User: My target is an OmpR family DNA-binding response regulator from Mucilaginibacter, possibly just one domain, and I have a 93-residue minibinder for it.

Target: MNKKIFIVEDDADLSEAIQLILKGEGYQTAASLDKNSIKGVILHMPDLVLVDNKLKDGLGSELCVAIKNHPLTSHIPVILISGYANLSAIARECGADDYLNKPFEMSELIETVGNHLKHLV

Starting binder: MILEEIENFRILLKRLLKNAKNEEIRKVVLRIKLMFMTYKSQYDEDSDDKEIKEFLIRFRAHVRRSFASVPKSDDMKEVQKQIDEQLDKIINA

In silico complex, binder last:
């Protein structure tokens, strides 16, 4: 069974690009457009969540906090995506396991995701 | 005008990805599409044309590096030509 990645990104073209890249690496993907995605995370029970911090309806870091505080999902690695200069501080404050600073390369996306999934045993 | 050309470039990338003749072309176009979308997300509707163009000039440098690292079949050269021409159109507008 291939690892499953849940993507929260309200830019449909960016979400599609991320999904195609990760599917090309053998992952399963599912996606959502908004921060109310905790139900989606519980429904899909992914092995990893990618969350864009800038969402039209709020901050993706709020979803990260919700994931880490929910007993069914708190074990799931969360990678925060943002263009903010202080992304490491934001990731630490919300409990994110890693981050990707925009703009990022395809290789950075693949490596960062793989690092958090290769060590899940 | 610059927004129209940006939209034309986005449409070009989608078309090139859908019509890619082989995996090498598909992978290069997908890499460029990801880079384009992450650069595009650094500006918003309040950004002025000069700011947008500045991001696109940096993006163009990444595009040129992406093509420099791949073998140049006739099909790859055509893909590069279309991307370069459309991107230069935006930057020089």

What is the site like?

Expert: The target offers a hydrophobic patch (L14, A17, L20, I21, M106), acidic neighbours including D11, D13 and E16, and a loop from K102 to E105. The binder's second helix supplies most contacts. All structures and outcomes here are computed from a model of the interface, not measured.

User: The binder's T38 rests on the target's K102, P103 and F104. Does T to I at position 38 favour binding or disfavour it?

Expert: Strongly disfavours it, in the prediction. No reliable bound arrangement emerges. A larger, branched side chain without a polar group may suit this loop poorly.

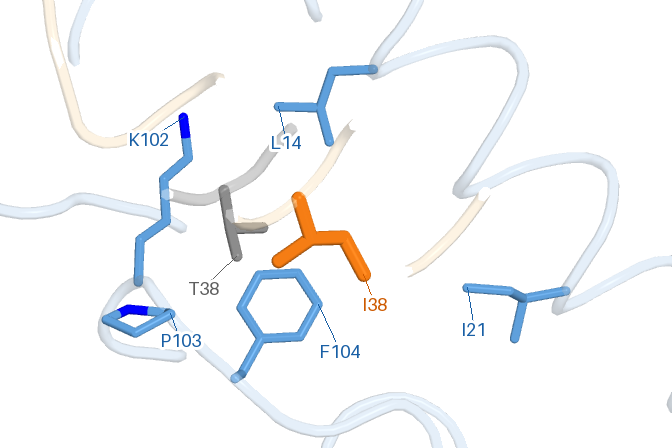
T to I at position 38 near the target's K102, P103 and F104, with the old side chain gray, the new orange and target residues blue. In every panel, a dashed line is a polar contact in that particular model; the text follows the consensus of the predictions, so the two can differ.

User: L30 covers the target's A17, L20 and I21. Say whether L to F at position 30 hurts or helps binding.

Expert: It is predicted to hurt badly. The mutant finds no convincing placement, perhaps because a rigid ring cannot nestle where leucine does.

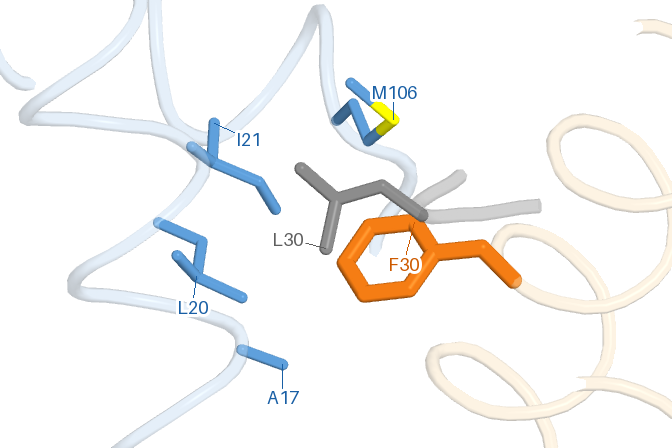
L to F at position 30, by the target's A17, L20 and I21.

User: The binder's K14 grazes the target's D13. I'd welcome your opinion on whether K to Q at position 14 pushes affinity up or down.

Expert: Neither direction, the model suggests. Glutamine only brushes the target's D13 and E16, so this position looks peripheral.

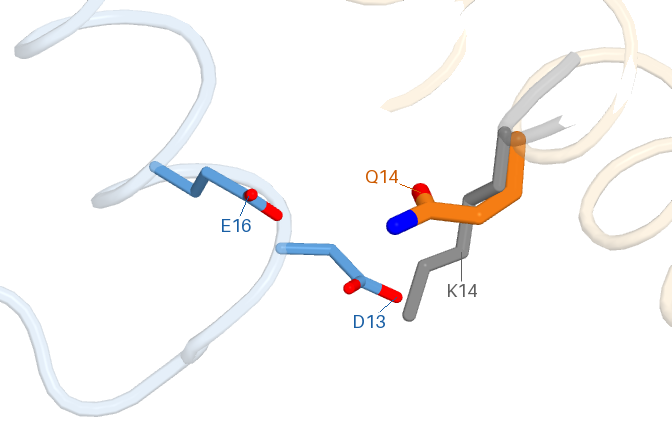
K to Q at position 14, by the target's D13 and E16.

User: L34 sits against the target's I21, F104 and M106. I'm worried L to Y at position 34 might wreck binding. Should I be?

Expert: Yes, binding is predicted to worsen sharply, with no dependable complex. Tyrosine probably brings too much bulk and polarity to this hydrophobic spot.

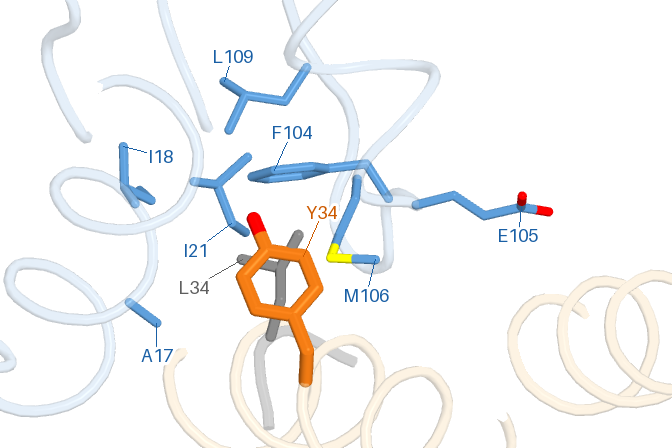
L to Y at position 34, among the target's I21, F104 and M106.

User: Q42 touches the target's P103. Does Q to M at position 42 disrupt association?

Expert: No, predicted association improves, and this mutant becomes the parent, the base for further swaps. Methionine contacts the target's K102 as well as P103, probably pairing its nonpolar chain with their hydrocarbon portions.

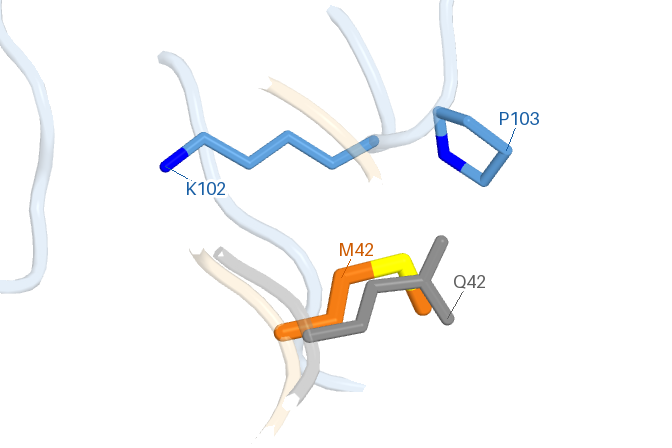
Q to M at position 42, by the target's K102 and P103.

User: Good or bad for binding: K to V at position 33, M to R at 35, K to Q at 40 and S to L at 41? K33 pairs with the target's D13 and touches A17, M35 meets E105, K40 skims D11, and S41 hydrogen-bonds to K102.

Expert: Very bad, as modelled. R35 forms a salt bridge with the target's E105 and L41 meets D11, but position 33 loses its salt bridge and 41 its hydrogen bond. The binder's Q40 makes no lasting contact, and M42 leaves the loop. These losses may explain it, though no single swap can be blamed.

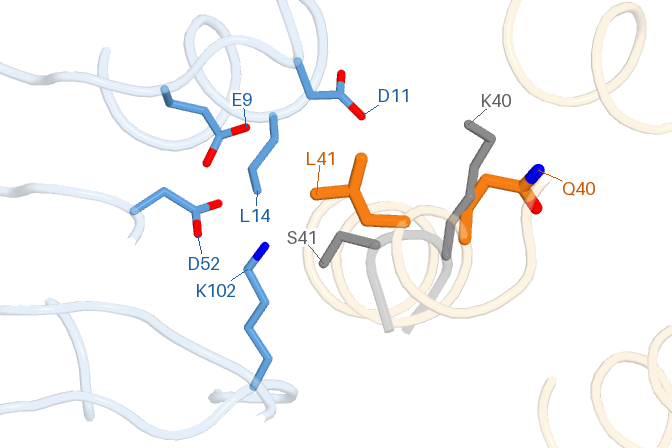
S to L at position 41 and K to Q at 40, near the target's D11 and K102.

User: Back to T38, against the target's K102, P103 and F104. Does T to Q at position 38 favour binding or disfavour it?

Expert: Favours it, by prediction, so Q38 joins M42 in the parent. Glutamine keeps those contacts and adds a hydrogen bond to the backbone of the target's F104. Its reach and amide probably supply what isoleucine could not.

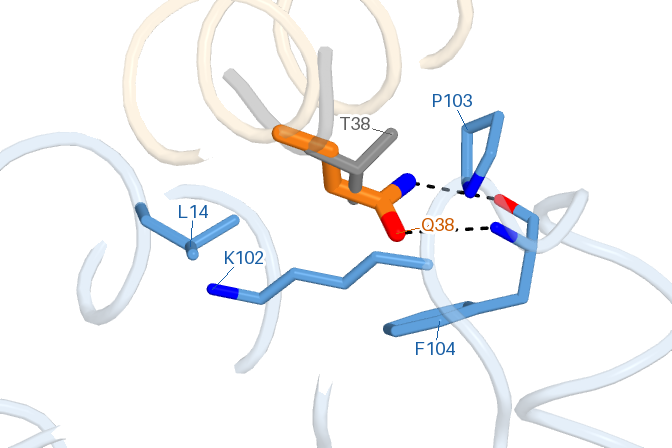
T to Q at position 38, by the target's K102, P103 and F104.

User: M37 lies on the target's D13 and L14. Say whether M to A at position 37 hurts or helps.

Expert: Neither, in the model, so the parent stands. Alanine still touches both, suggesting the long side chain is dispensable. The binder's K40 also takes over from K33 in pairing with the target's D13.

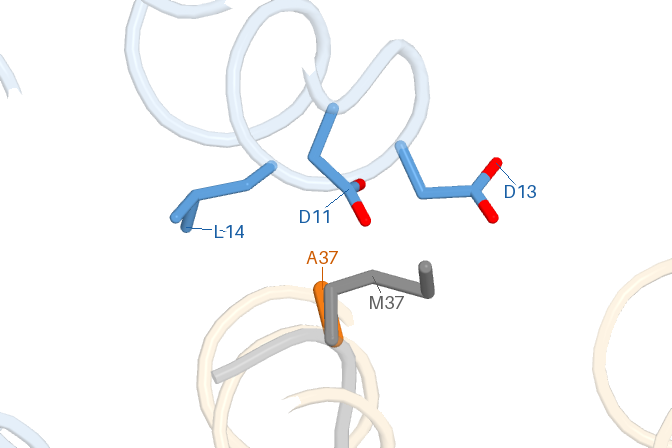
M to A at position 37, by the target's D13 and L14.

User: Does L to S at position 34, giving up the leucine against the target's I21, F104 and M106, push affinity up or down?

Expert: Down, computationally. Serine only just reaches the target's L14, A17 and I21, and the binder's K33 loses its salt bridges. A small polar residue probably leaves the patch underfilled.

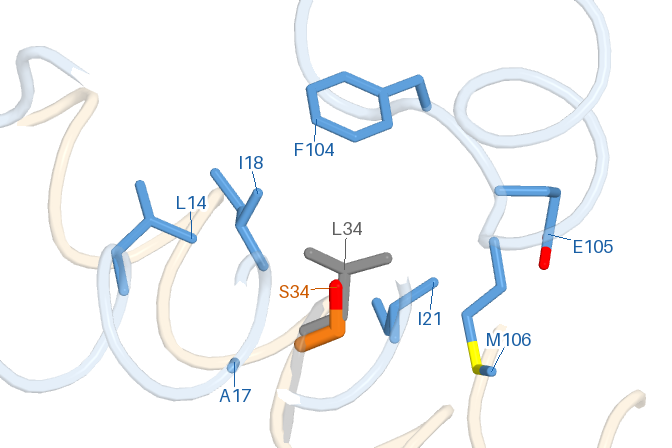
L to S at position 34, near the target's L14, A17 and I21.

User: Should I worry about L to N at position 30, Y to I at 39, S to T at 41 and D to T at 44 together? L30 covers the target's A17, L20 and I21, Y39 touches P103, S41 bonds to K102, and D44 has no regular partner.

Expert: Yes, predicted binding worsens. N30 retains only the target's L20, while I39 and T44 make no lasting contact. T41 keeps the hydrogen bond and adds the target's D11 and L14. Lost hydrophobic contact is a plausible cause, but the swaps are not separated.

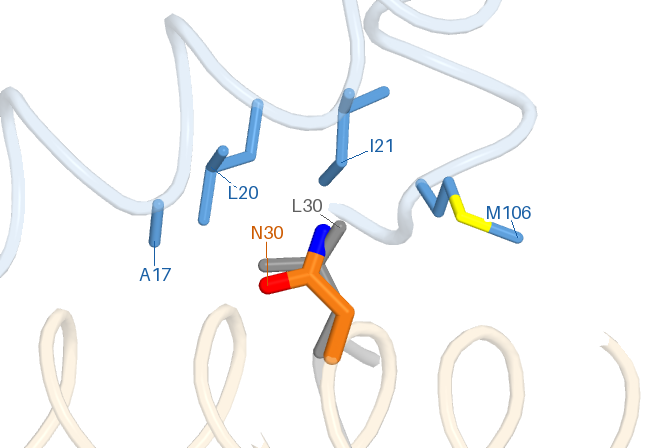
L to N at position 30, by the target's A17, L20 and I21.

User: With M42 and Q38 in the parent, L34 still meets the target's I21, F104 and M106. Does L to Y at position 34 disrupt association now?

Expert: Yes, the predicted disruption is again severe. This time tyrosine settles against the target's A17, I21 and M106 but misses F104, suggesting it cannot fit as leucine does.

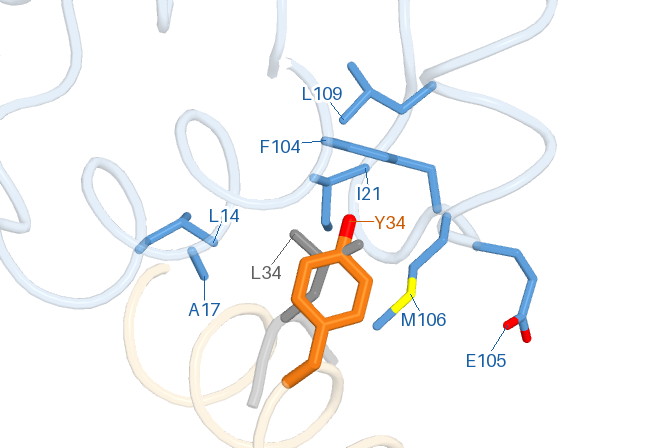
L to Y at position 34, near the target's A17, I21, F104 and M106.

User: Good or bad: R to N at position 10, Q to H at 38, Y to P at 39 and H to L at 62? R10 pairs with the target's D13, Q38 bonds to F104, Y39 touches P103, and H62 brushes E105.

Expert: Very bad, the model says, and it cannot place the mutant reliably. Proline may distort the helix, and the original salt bridge and hydrogen-bonding groups are replaced, but each swap's share is unknown.

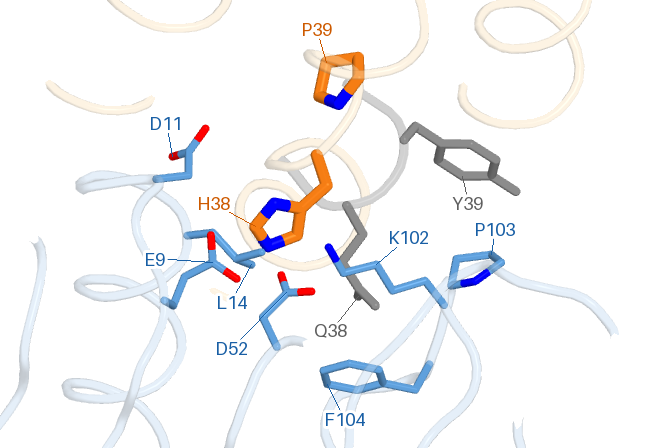
Q to H at position 38 and Y to P at 39, overlaid on the parent's pose near the target's K102, P103 and F104.

User: D44, in a binder loop, has no consistent target contact. Does D to E at position 44 favour binding or disfavour it?

Expert: Neither, it seems from the prediction. Glutamate keeps the charge and likewise finds no partner.

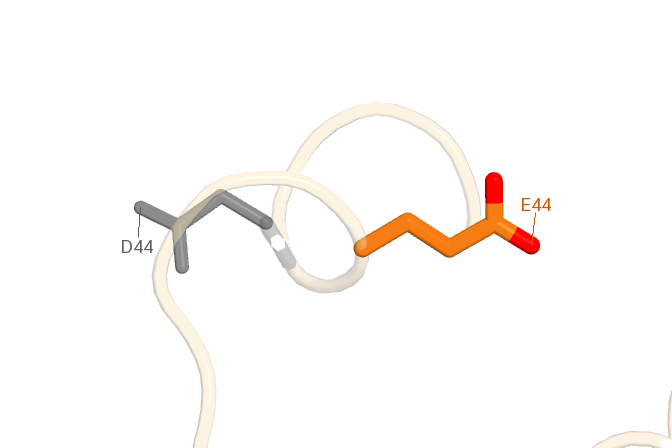
D to E at position 44, with the parent overlaid on the mutant's pose and no target residue close enough to draw.

User: Q38 lies along the target's K102 to F104, bonding to F104's backbone. Say whether Q to D at position 38 hurts or helps.

Expert: It hurts greatly in the model, leaving no trustworthy complex. Aspartate is shorter, charged and unable to donate a side-chain hydrogen bond, so it probably cannot reproduce glutamine's hold.

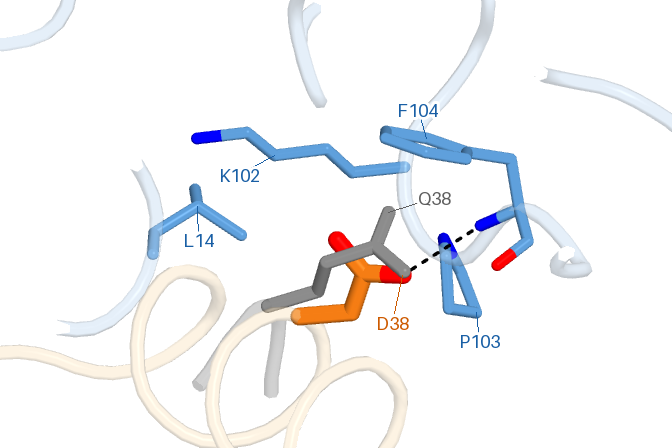
Q to D at position 38, by the target's K102, P103 and F104.

User: S41 hydrogen-bonds to the target's K102. Would S to P at position 41 push affinity up or down?

Expert: Down, by prediction. The bond disappears, and the binder's L30 and K33 lose contacts too. Proline lacks the hydroxyl and may bend the helix.

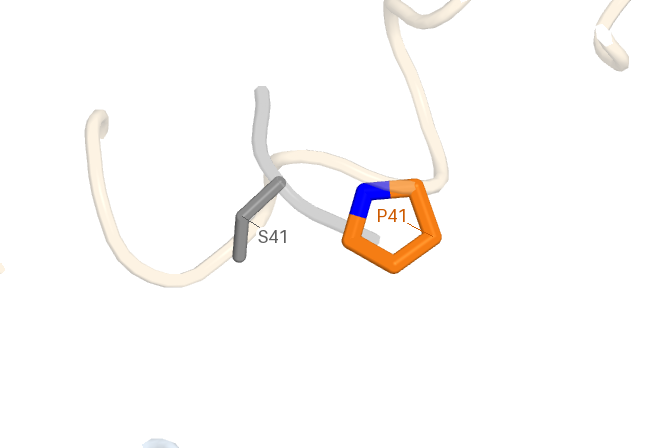
S to P at position 41, with the parent overlaid on the mutant's pose and no target residue close enough to draw.

User: I'm worried about L to N at position 30 alone, since leucine covers the target's A17, L20 and I21. Should I be?

Expert: Yes, binding is expected to weaken. Asparagine touches the target's L20 and hydrogen-bonds to A17's backbone, but loses I21. The bond apparently cannot replace leucine's hydrophobic fit.

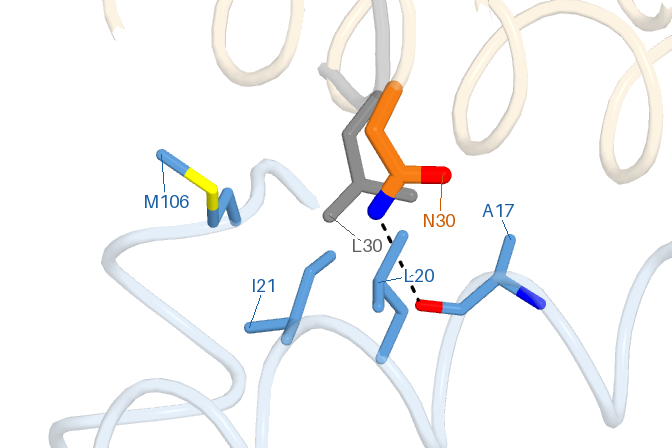
L to N at position 30, near the target's A17, L20 and I21.

User: R31 leans on the target's M106. Does R to L at position 31 disrupt association?

Expert: Yes, modelled association weakens. Leucine still meets the target's M106, so that contact does not explain it. The binder's K33 loses its hold on the target's D13 and E16, which may contribute.

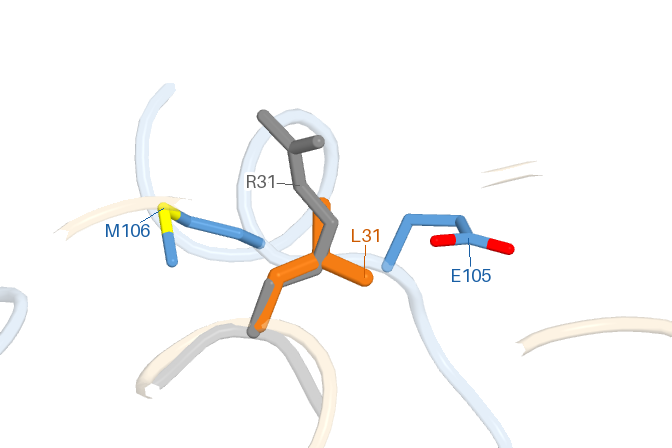
R to L at position 31, by the target's E105 and M106.

User: Good or bad: K to E at position 14, where the binder's lysine skims the target's D13?

Expert: Neither good nor bad, as predicted. Glutamate sits near the target's like-charged D13 and E16, and the binder's K33 lets go of D13, yet this edge position seems tolerant.

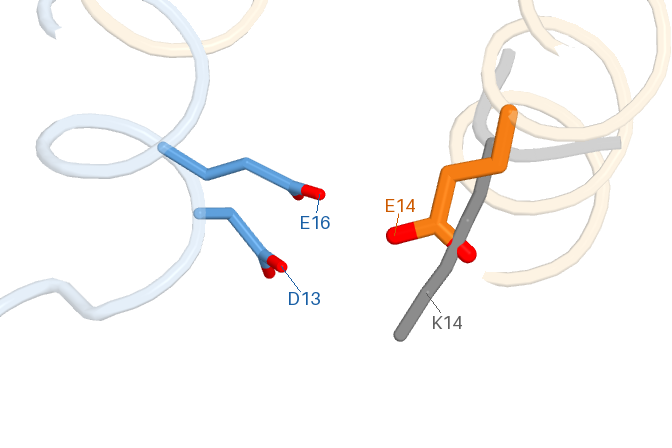
K to E at position 14, by the target's D13 and E16.

User: K27 grazes the target's M106, R31 rests on it, K40 has no stable partner, and S41 bonds to K102. Do K to R at position 27, R to G at 31, K to R at 40 and S to T at 41 together favour binding or disfavour it?

Expert: They favour it in the prediction, making this mutant the parent. R27 forms a salt bridge with the target's E25 and lies against M106, which G31 scarcely reaches. R40 pairs with the target's D11 and D13, while K33 releases D13. T41 keeps its bond to the target's K102 and adds D11. The new salt bridges may drive the gain, but no swap is isolated.

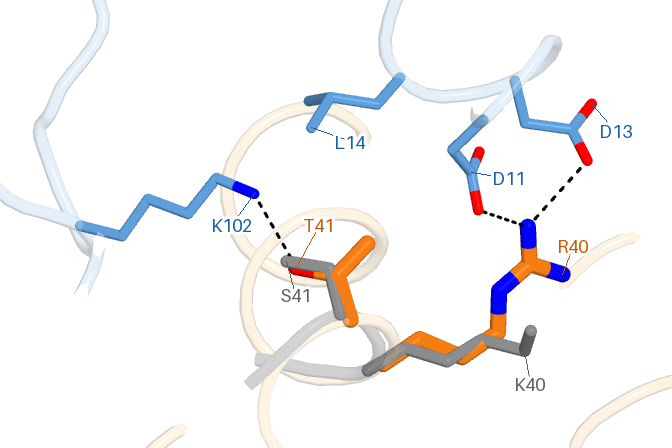
S to T at position 41 and K to R at 40, by the target's D11, D13 and K102.

User: Which design is best overall, and what does this target want?

Expert: That latest mutant, carrying R27, G31, Q38, R40, T41 and M42. It has a confidently modelled interface and is predicted to bind far better than the start.

Final binder: MILEEIENFRILLKRLLKNAKNEEIRRVVLGIKLMFMQYRTMYDEDSDDKEIKEFLIRFRAHVRRSFASVPKSDDMKEVQKQIDEQLDKIINA

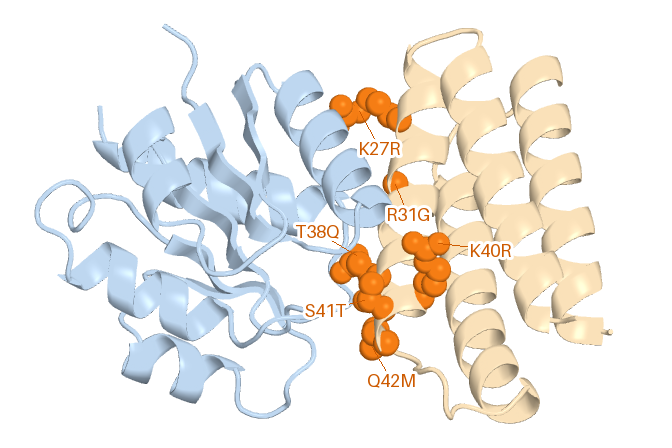
The whole final complex, with the target pale blue, the binder pale orange and changed side chains as orange spheres.

The predictions favour leucine at binder positions 30 and 34 on the target's hydrophobic patch, where the aromatic and small polar replacements fare worse. Along the target's loop, they favour glutamine at 38 to bond with F104's backbone, a small hydroxyl-bearing residue at 41 for K102, and methionine at 42 against K102 and P103.

The best design also meets the target's acids with R10, R27, K33 and R40, though their individual value is untested. Binder positions 14, 37 and 44 tolerate the swaps tried. The predictions argue against isoleucine or aspartate at 38, leucine at 31, and proline in the contact helix.